# Mutating an antibody Fv against human FDXACB1

The target is human ferredoxin-fold anticodon-binding domain-containing protein 1 (FDXACB1).

Target sequence: LYPPCYVHDVSFWIDQKKGFDELEFHTVARAVSQDTIISIQFLSRFQHPKTQQVSLCYRLTYQTCDKALTQQQVASMQSQFRKEIQQHLYVIPR

Starting Fv, with each chain numbered sequentially: VH: QVQLVQSGAEVKKPGATVKISCKVSGYTFTDYYMHWVQQAPGKGLEWMGRVDPEDGETKYDPKFQGRVTITADTSTDTAYMELSSLRSEDTAVYYCARDYYGDISYWRYFDYWGQGTLVTVSS VL: DIVMTQSPDSLAVSLGERATINCKSSQSVLYSSDNKNYLAWYQQKPGQPPKLLIYWASTRESGVPDRFSGSGSGTDFTLTISSLQAEDVAVYYCQQYYDTPTFGQGTKLEQL

Modelled complex:
Amino acid sequence: LYPPCYVHDVSFWIDQKKGFDELEFHTVARAVSQDTIISIQFLSRFQHPKTQQVSLCYRLTYQTCDKALTQQQVASMQSQFRKEIQQHLYVIPR
Amino acid sequence: QVQLVQSGAEVKKPGATVKISCKVSGYTFTDYYMHWVQQAPGKGLEWMGRVDPEDGETKYDPKFQGRVTITADTSTDTAYMELSSLRSEDTAVYYCARDYYGDISYWRYFDYWGQGTLVTVSS
Amino acid sequence: DIVMTQSPDSLAVSLGERATINCKSSQSVLYSSDNKNYLAWYQQKPGQPPKLLIYWASTRESGVPDRFSGSGSGTDFTLTISSLQAEDVAVYYCQQYYDTPTFGQGTKLEQL
């Protein structure tokens, strides 16, 4: 058994005063993907040397055991996830 | 030097409303969230909610949602906590507390506290 | 809500002896994005507000004596007073700030 696995990274600028809610980030990912995102891995923190703005990057792995995912379905979930984190977490997707 | 100075003790009857003030000095009021914490007699500390003095945004613990209103007045550098429909179990010391600024985290710890305000609710 | 449970509820320690207070969280308070434990310790003496002692599980706040130390990770944390002084008689609280802040029930430290 070898279901297809899709990997997409997401990076975004945070609002450093408001802060970044990592728990809510995971909650939004699970909700938008209906638990299709099986892994969320922190990759990196970047601080822009001129503006001092901070961005974070996470790797999302999409996979199911009980239905076939298409690349288009995953791209749609990824697009919606980017919208939802901007709306709920004070972030600006890159 | 950072100071958080609260209004004095109050005695209230059940069903009344209390409004406690917390005047700050020694730092820029709009740079930090202001939190309120309840400590009932012989009990531990319970977080009630917070306000961002810069834009007025609030978050409340569900236990107090609907009865608590937290505000900030940037013209006087004063935060307020108003608790309505008081019950005997609301008898407690109430603290304002400043969170730490300067990290990426959403929730923070409290580095400075007000002296506390005792509210007694009795018939 | 993340439940914080302290043990013991109270303890008595002779001056100069070691005091150990434990705190357990109902879920991990370790953030993956910065690899920090979001846990603080407070001291509260009678009639006074809480005073911050330790943050990020093990970092001592400025002005806090060296005899206070914090340790642990994930769900299990410890506050240690290496040599008890009379002024250390107080109630001690742990607090998580991984999510909506919650406090342990407190540990009363008394002089034996």

All structures and binding effects described here are computed predictions; none is measured.

## 1. Light-chain D99Y

The short version for light-chain D99Y: likely better binding. The starting design cannot be placed reliably on the target, so the aspartate's contacts are unknown. The new tyrosine, in CDR-L3, rests against L23 in a target helix. A leucine plausibly makes a better neighbor for an uncharged side chain than for a carboxylate, which is costly to remove from water. This mutant becomes the best design so far.

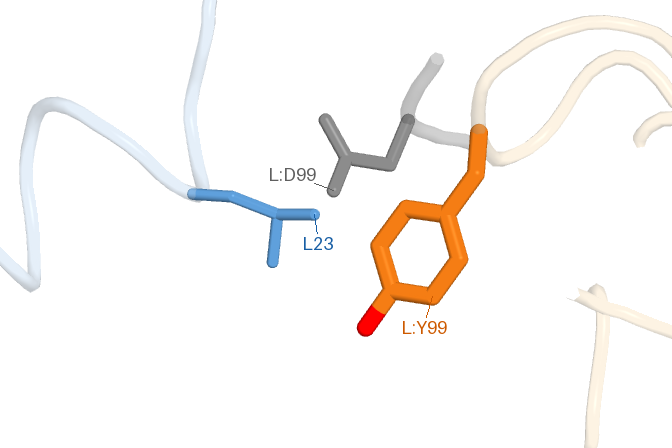
Light-chain D99Y beside target L23, with the old side chain in gray, the new one in orange and the target in blue. Here and below, any dashes link polar atoms that lie close in one sampled model; the text follows the consensus of the predictions, so the two can differ.

## 2. Light-chain T59E/Y99S

What is modeled here is light-chain T59E/Y99S, and it appears to impair binding. The serine only grazes target L23, while position 59, in CDR-L2, has no stable target contact before or after. Either reduced packing or the added charge could contribute, and this pair cannot separate them. Neither mutation is kept.

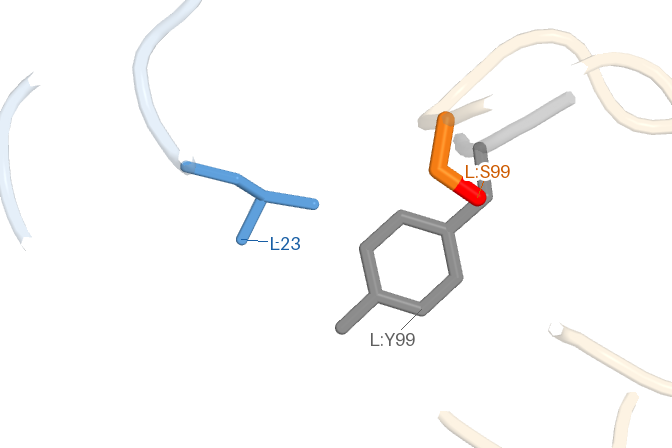
Light-chain Y99S beside target L23.

## 3. Light-chain Y99S/P101Y

For light-chain Y99S/P101Y, the predicted call is no real difference. Contact with target L23 again fades, and position 101 in CDR-L3 engages the target with neither side chain. Light-chain S33 loses its hydrogen bond to target E22, but light-chain Y31 gains one to that residue's backbone, and heavy-chain D103 bonds to target Q16. These changes may offset each other. The D99Y design stays in place.

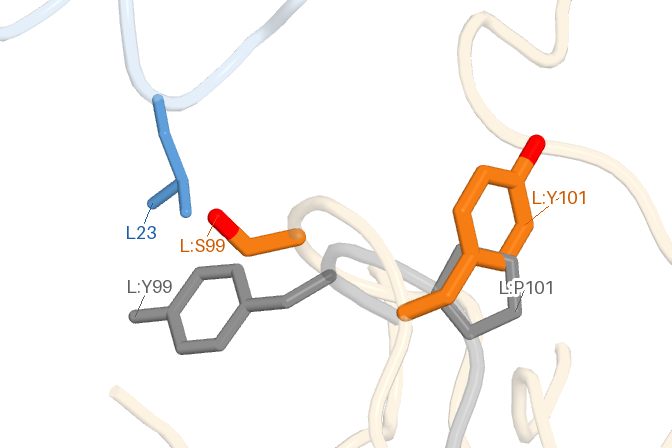
Light-chain Y99S/P101Y with target L23.

## 4. Light-chain Y97H/Y99S

Were the binder to take on light-chain Y97H/Y99S, the expected result would be about the same binding. Position 97 in CDR-L3 makes no lasting contact either way, and the serine hardly reaches target L23. Elsewhere, heavy-chain Y106 picks up target F20 and Y90, while heavy-chain Y101 stops packing against target K17. The mutant is set aside, though it suggests again that tyrosine is dispensable at light-chain 99.

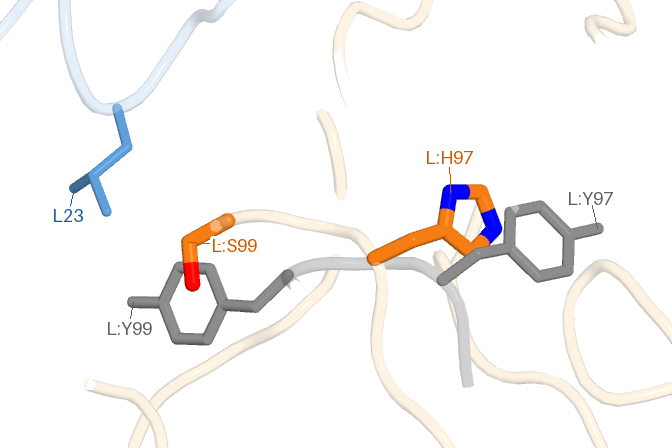
Light-chain Y97H/Y99S with target L23.

## 5. Light-chain S33L/Y99S

Here light-chain S33L/Y99S is examined, and predicted binding is enhanced. In CDR-L1, S33 hydrogen-bonds to target E22 and touches target F42. Leucine gives up that bond but lies against both target F20 and F42, and light-chain Y31 now bonds to the glutamate.

Light-chain S99 has no steady contact here, and none of the earlier mutants carrying it is predicted to outperform the D99Y design. A nonpolar side chain meeting two aromatic rings is therefore the likelier explanation, although S33L is not tested alone. Both mutations carry forward.

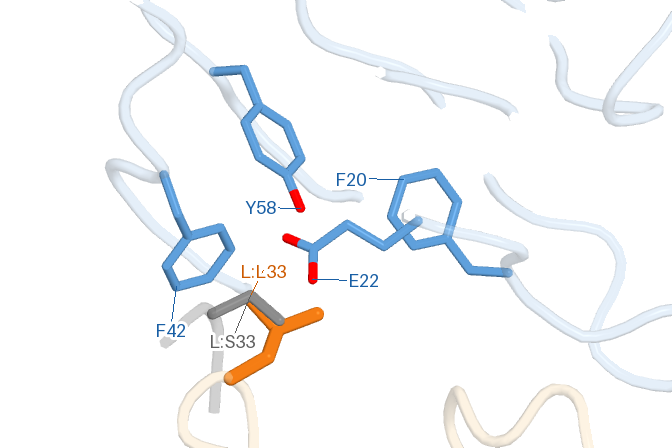
Light-chain S33L among target F20, E22, F42 and Y58.

## 6. Light-chain Q27E/L33S

The short version for light-chain Q27E/L33S: likely worse binding. The restored serine keeps target F42 and makes a backbone hydrogen bond to target E22, but loses target F20. Light-chain Y31 also loses its bond to target E22, and new contacts from heavy-chain Y106 apparently do not compensate. This fits a preference for nonpolar packing at position 33, though Q27E, also in CDR-L1, could matter without a direct contact. Light-chain Q27 and L33 stay.

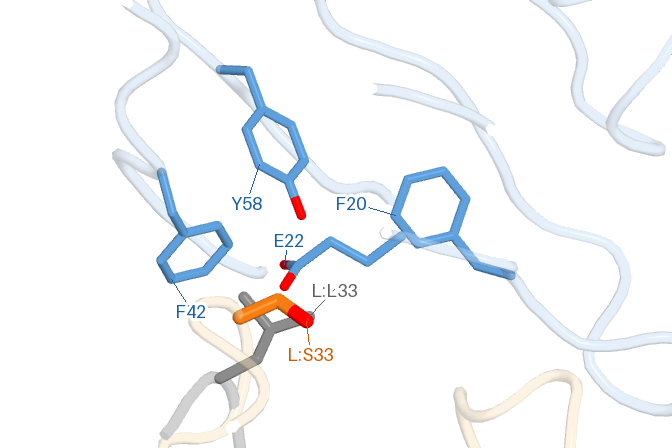
Light-chain L33S among target F20, E22, F42 and Y58.

## 7. Heavy-chain Y100W with light-chain L33P/W56Y

This model combines heavy-chain Y100W with light-chain L33P/W56Y, and the set is predicted to enhance binding greatly. Of the three positions, only light-chain 33 consistently touches the target, with proline keeping target F42 and exchanging target F20 for L56. In CDR-H3, heavy-chain I104 gains packing against target R45, while heavy-chain Y106 meets target G19 and pairs backbone to backbone with target F20. Some contacts go, including heavy-chain R108's bond to target Q16.

Proline offers a compact nonpolar ring and restricts the backbone, which may steady CDR-L1. The aromatic swaps in CDR-H3 and CDR-L2 could act indirectly, so the gain belongs to the set. All three are kept.

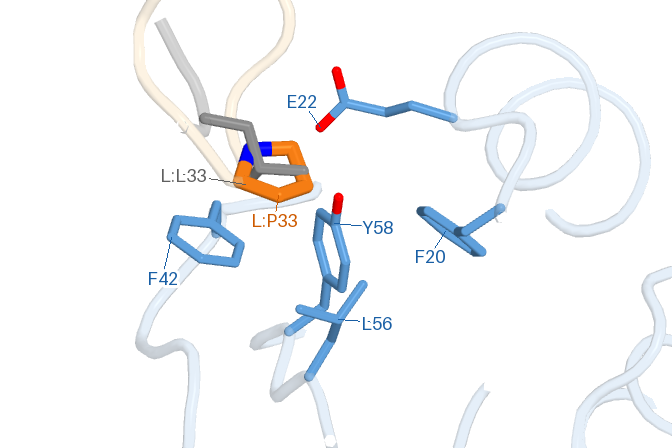
Light-chain L33P among target F20, E22, F42, L56 and Y58.

## 8. Heavy-chain D52W/I104A

For heavy-chain D52W/I104A, the prediction is worse binding. D52, in CDR-H2, forms salt bridges with target K17 and K18; tryptophan can lie along these lysines but cannot balance their charge. I104 packs against target strand residues I14, R45 and V54. Alanine keeps the backbone bond to target F20 but packs only against target Q16.

The salt bridges from heavy-chain E54 to target K17 and heavy-chain D103 to target R45 also disappear, although heavy-chain D31 gains one to target K17. Both mutations plausibly cost something, and both are dropped.

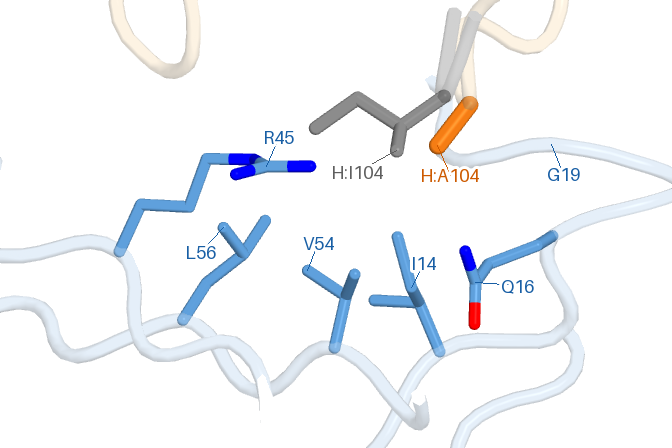
Heavy-chain I104A among target I14, Q16, G19, R45, V54 and L56.

## 9. Heavy-chain T30W with light-chain S32K/P33Y

Were the binder to take on heavy-chain T30W and light-chain S32K/P33Y, the predicted result would be a large loss of binding. Heavy-chain position 30, in CDR-H1, keeps its backbone bond to target K17. Light-chain K32 forms a salt bridge with target E22, replacing serine's hydrogen bonds to it and losing target F42. Light-chain Y33 bonds to target E22 and Y58 but leaves target L56.

Meanwhile, heavy-chain I104 loses target R45, and heavy-chain Y106 loses its backbone bond to target F20. Perhaps the altered CDR-L1 shifts how the whole Fv sits. The best design so far is unchanged.

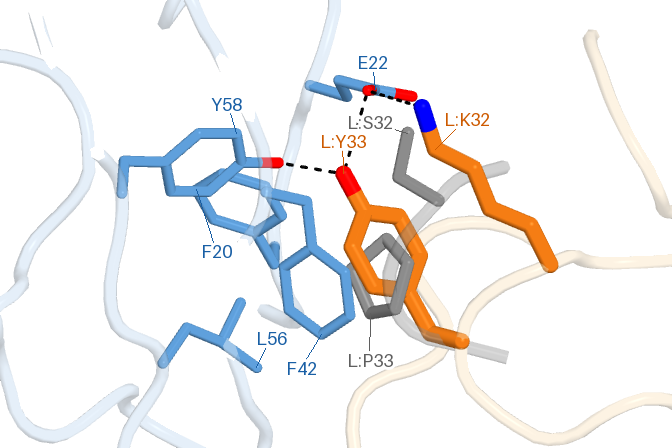
Light-chain S32K/P33Y among target F20, E22, F42, L56 and Y58.

## 10. Heavy-chain R50W/W100Y/G102P with light-chain S99A

Here heavy-chain R50W/W100Y/G102P is examined with light-chain S99A, and computed binding is slightly enhanced. None of these heavy-chain positions holds a target contact before or after. Light-chain S99 does rest against target L23 in the best design so far, and alanine does likewise. Heavy-chain I104 loses target V54.

The contacts do not explain the small gain, but the reversion suggests that heavy-chain W100 is not essential. All four mutations carry forward.

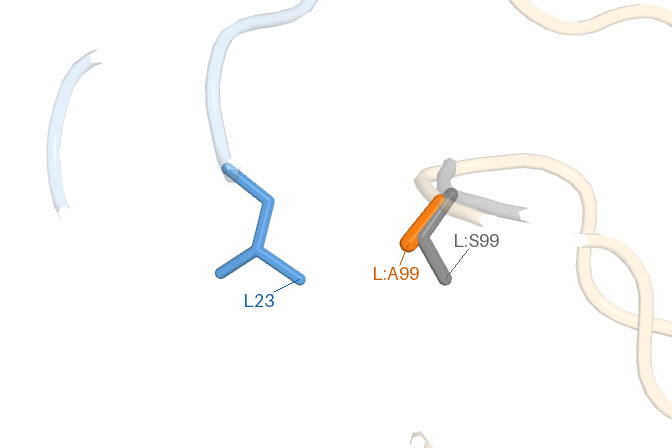
Light-chain S99A beside target L23.

## 11. Light-chain S32H/A99G

The short version for light-chain S32H/A99G: likely much worse binding. Serine hydrogen-bonds to target E22 and packs against target F42, whereas histidine in this model only brushes them. Glycine, lacking alanine's methyl group, nearly loses target L23. The heavy chain also gives up its salt bridge from D103 to target R45, along with packing against target L56 and Y90. The disturbance is broad and cannot be assigned to either mutation alone. The pair is not kept.

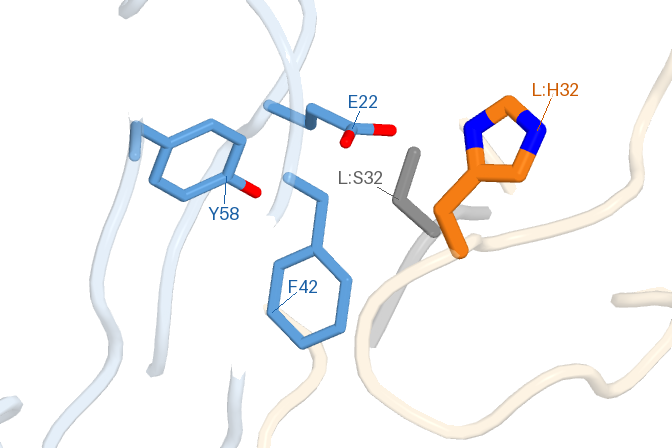
Light-chain S32H near target E22, F42 and Y58.

## 12. Light-chain Y98K

What is modeled in this case is light-chain Y98K, and it appears to impair binding. This CDR-L3 tyrosine hydrogen-bonds to target E22 and lies against both target E22 and L23. Lysine offers only a salt bridge to the glutamate, and light-chain A99 loses target L23 too. Charge pairing seems a poor substitute for a ring that both packs and presents a hydroxyl. The tyrosine stays.

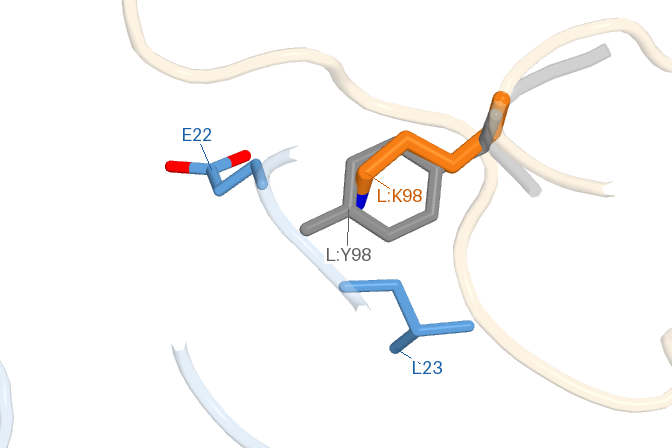
Light-chain Y98K beside target E22 and L23.

## 13. Light-chain S32H

For light-chain S32H alone, the predicted call is slightly better. Histidine preserves serine's backbone and side-chain hydrogen bonds to target E22 and its contact with target F42, while adding packing against the glutamate. Neighboring light-chain Y31 and P33 now both reach target F20.

The ring probably adds surface without sacrificing polar bonds. The predicted loss in mutant 11 thus seems to involve A99G or the combination. S32H joins the best design so far.

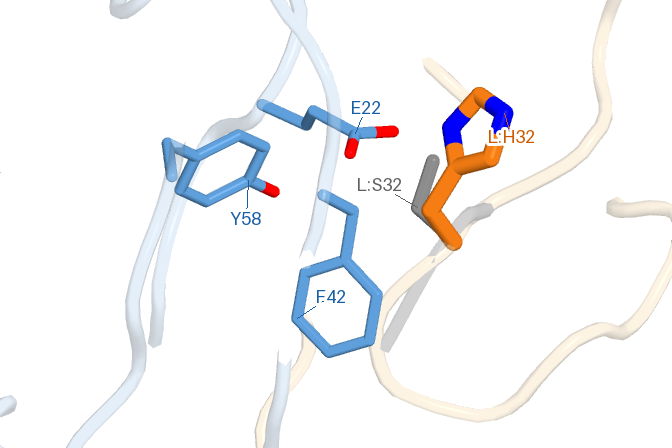
Light-chain S32H with target E22, F42 and Y58.

## 14. Heavy-chain T30D with light-chain A99G

Were the binder to take on heavy-chain T30D and light-chain A99G, binding would be expected to stay about the same. The threonine has no stable contact in this background, and aspartate just grazes target K17. Glycine again nearly loses target L23, but light-chain I2 now packs there.

Light-chain H32 and G99 are tolerated together here, unlike in mutant 11. T30D may compensate, but the contacts do not settle how. Neither new mutation is kept.

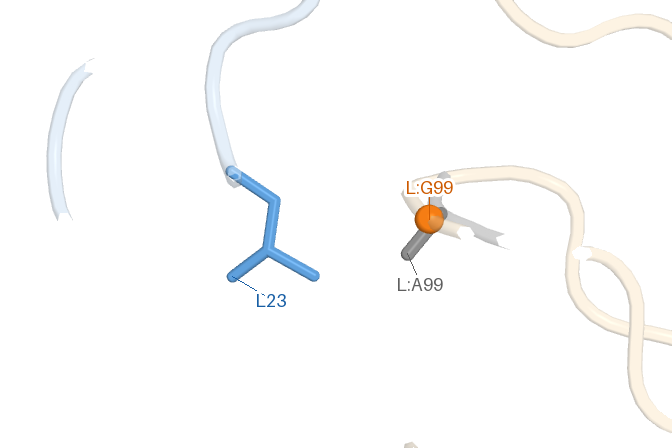
Light-chain A99G beside target L23.

## The resulting design and what the target wants

The overall best is mutant 13, predicted to bind far better than the start, with a confidently modeled interface. It differs from the start by heavy-chain R50W/G102P and light-chain S32H/S33P/W56Y/D99A.

Final sequence: VH: QVQLVQSGAEVKKPGATVKISCKVSGYTFTDYYMHWVQQAPGKGLEWMGWVDPEDGETKYDPKFQGRVTITADTSTDTAYMELSSLRSEDTAVYYCARDYYPDISYWRYFDYWGQGTLVTVSS VL: DIVMTQSPDSLAVSLGERATINCKSSQSVLYHPDNKNYLAWYQQKPGQPPKLLIYYASTRESGVPDRFSGSGSGTDFTLTISSLQAEDVAVYYCQQYYATPTFGQGTKLEQL

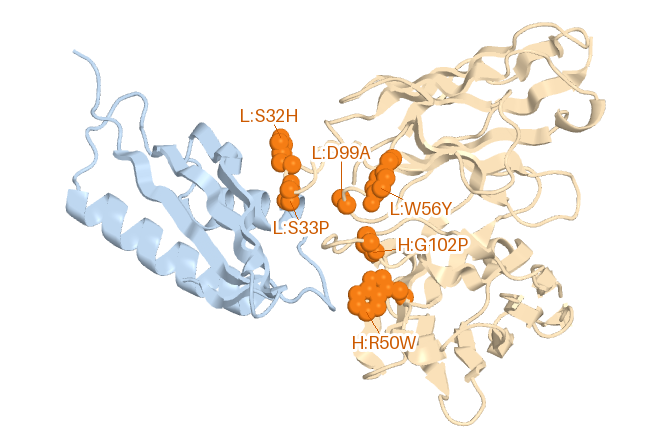
The final complex, with the target in pale blue, the binder in pale orange and side chains that differ from the start as orange spheres.

On the heavy chain, the predictions favor acidic D52, D55 and E57 around target K18, and D103 opposite target R45. Heavy-chain I104 supplies nonpolar bulk against target I14, R45 and L56, and aromatic heavy-chain Y106 covers target G19 to D21 and Y90. Both pair with the backbone of target F20. Heavy-chain Y101, W107 and R108 add hydrogen bonds to the same target loop. Of these binder positions, only 52 and 104 are mutated, so the others rest on modeled contacts alone.

On the light chain, the predictions favor side chains that both pack and hydrogen-bond around target F20 and E22, as Y31, H32 and Y98 do. Light-chain 33 suits a nonpolar residue against target F20, F42 and L56, with proline in the best designs. At light-chain 99, alanine suffices beside target L23.

The predictions argue against trading packing for a lysine salt bridge to target E22, most clearly at light-chain 98. Combined mutations also suggest caution about removing acid from heavy-chain 52 while shrinking heavy-chain 104, placing tyrosine at light-chain 33, or using glycine at light-chain 99, whose effect depends on the accompanying residues.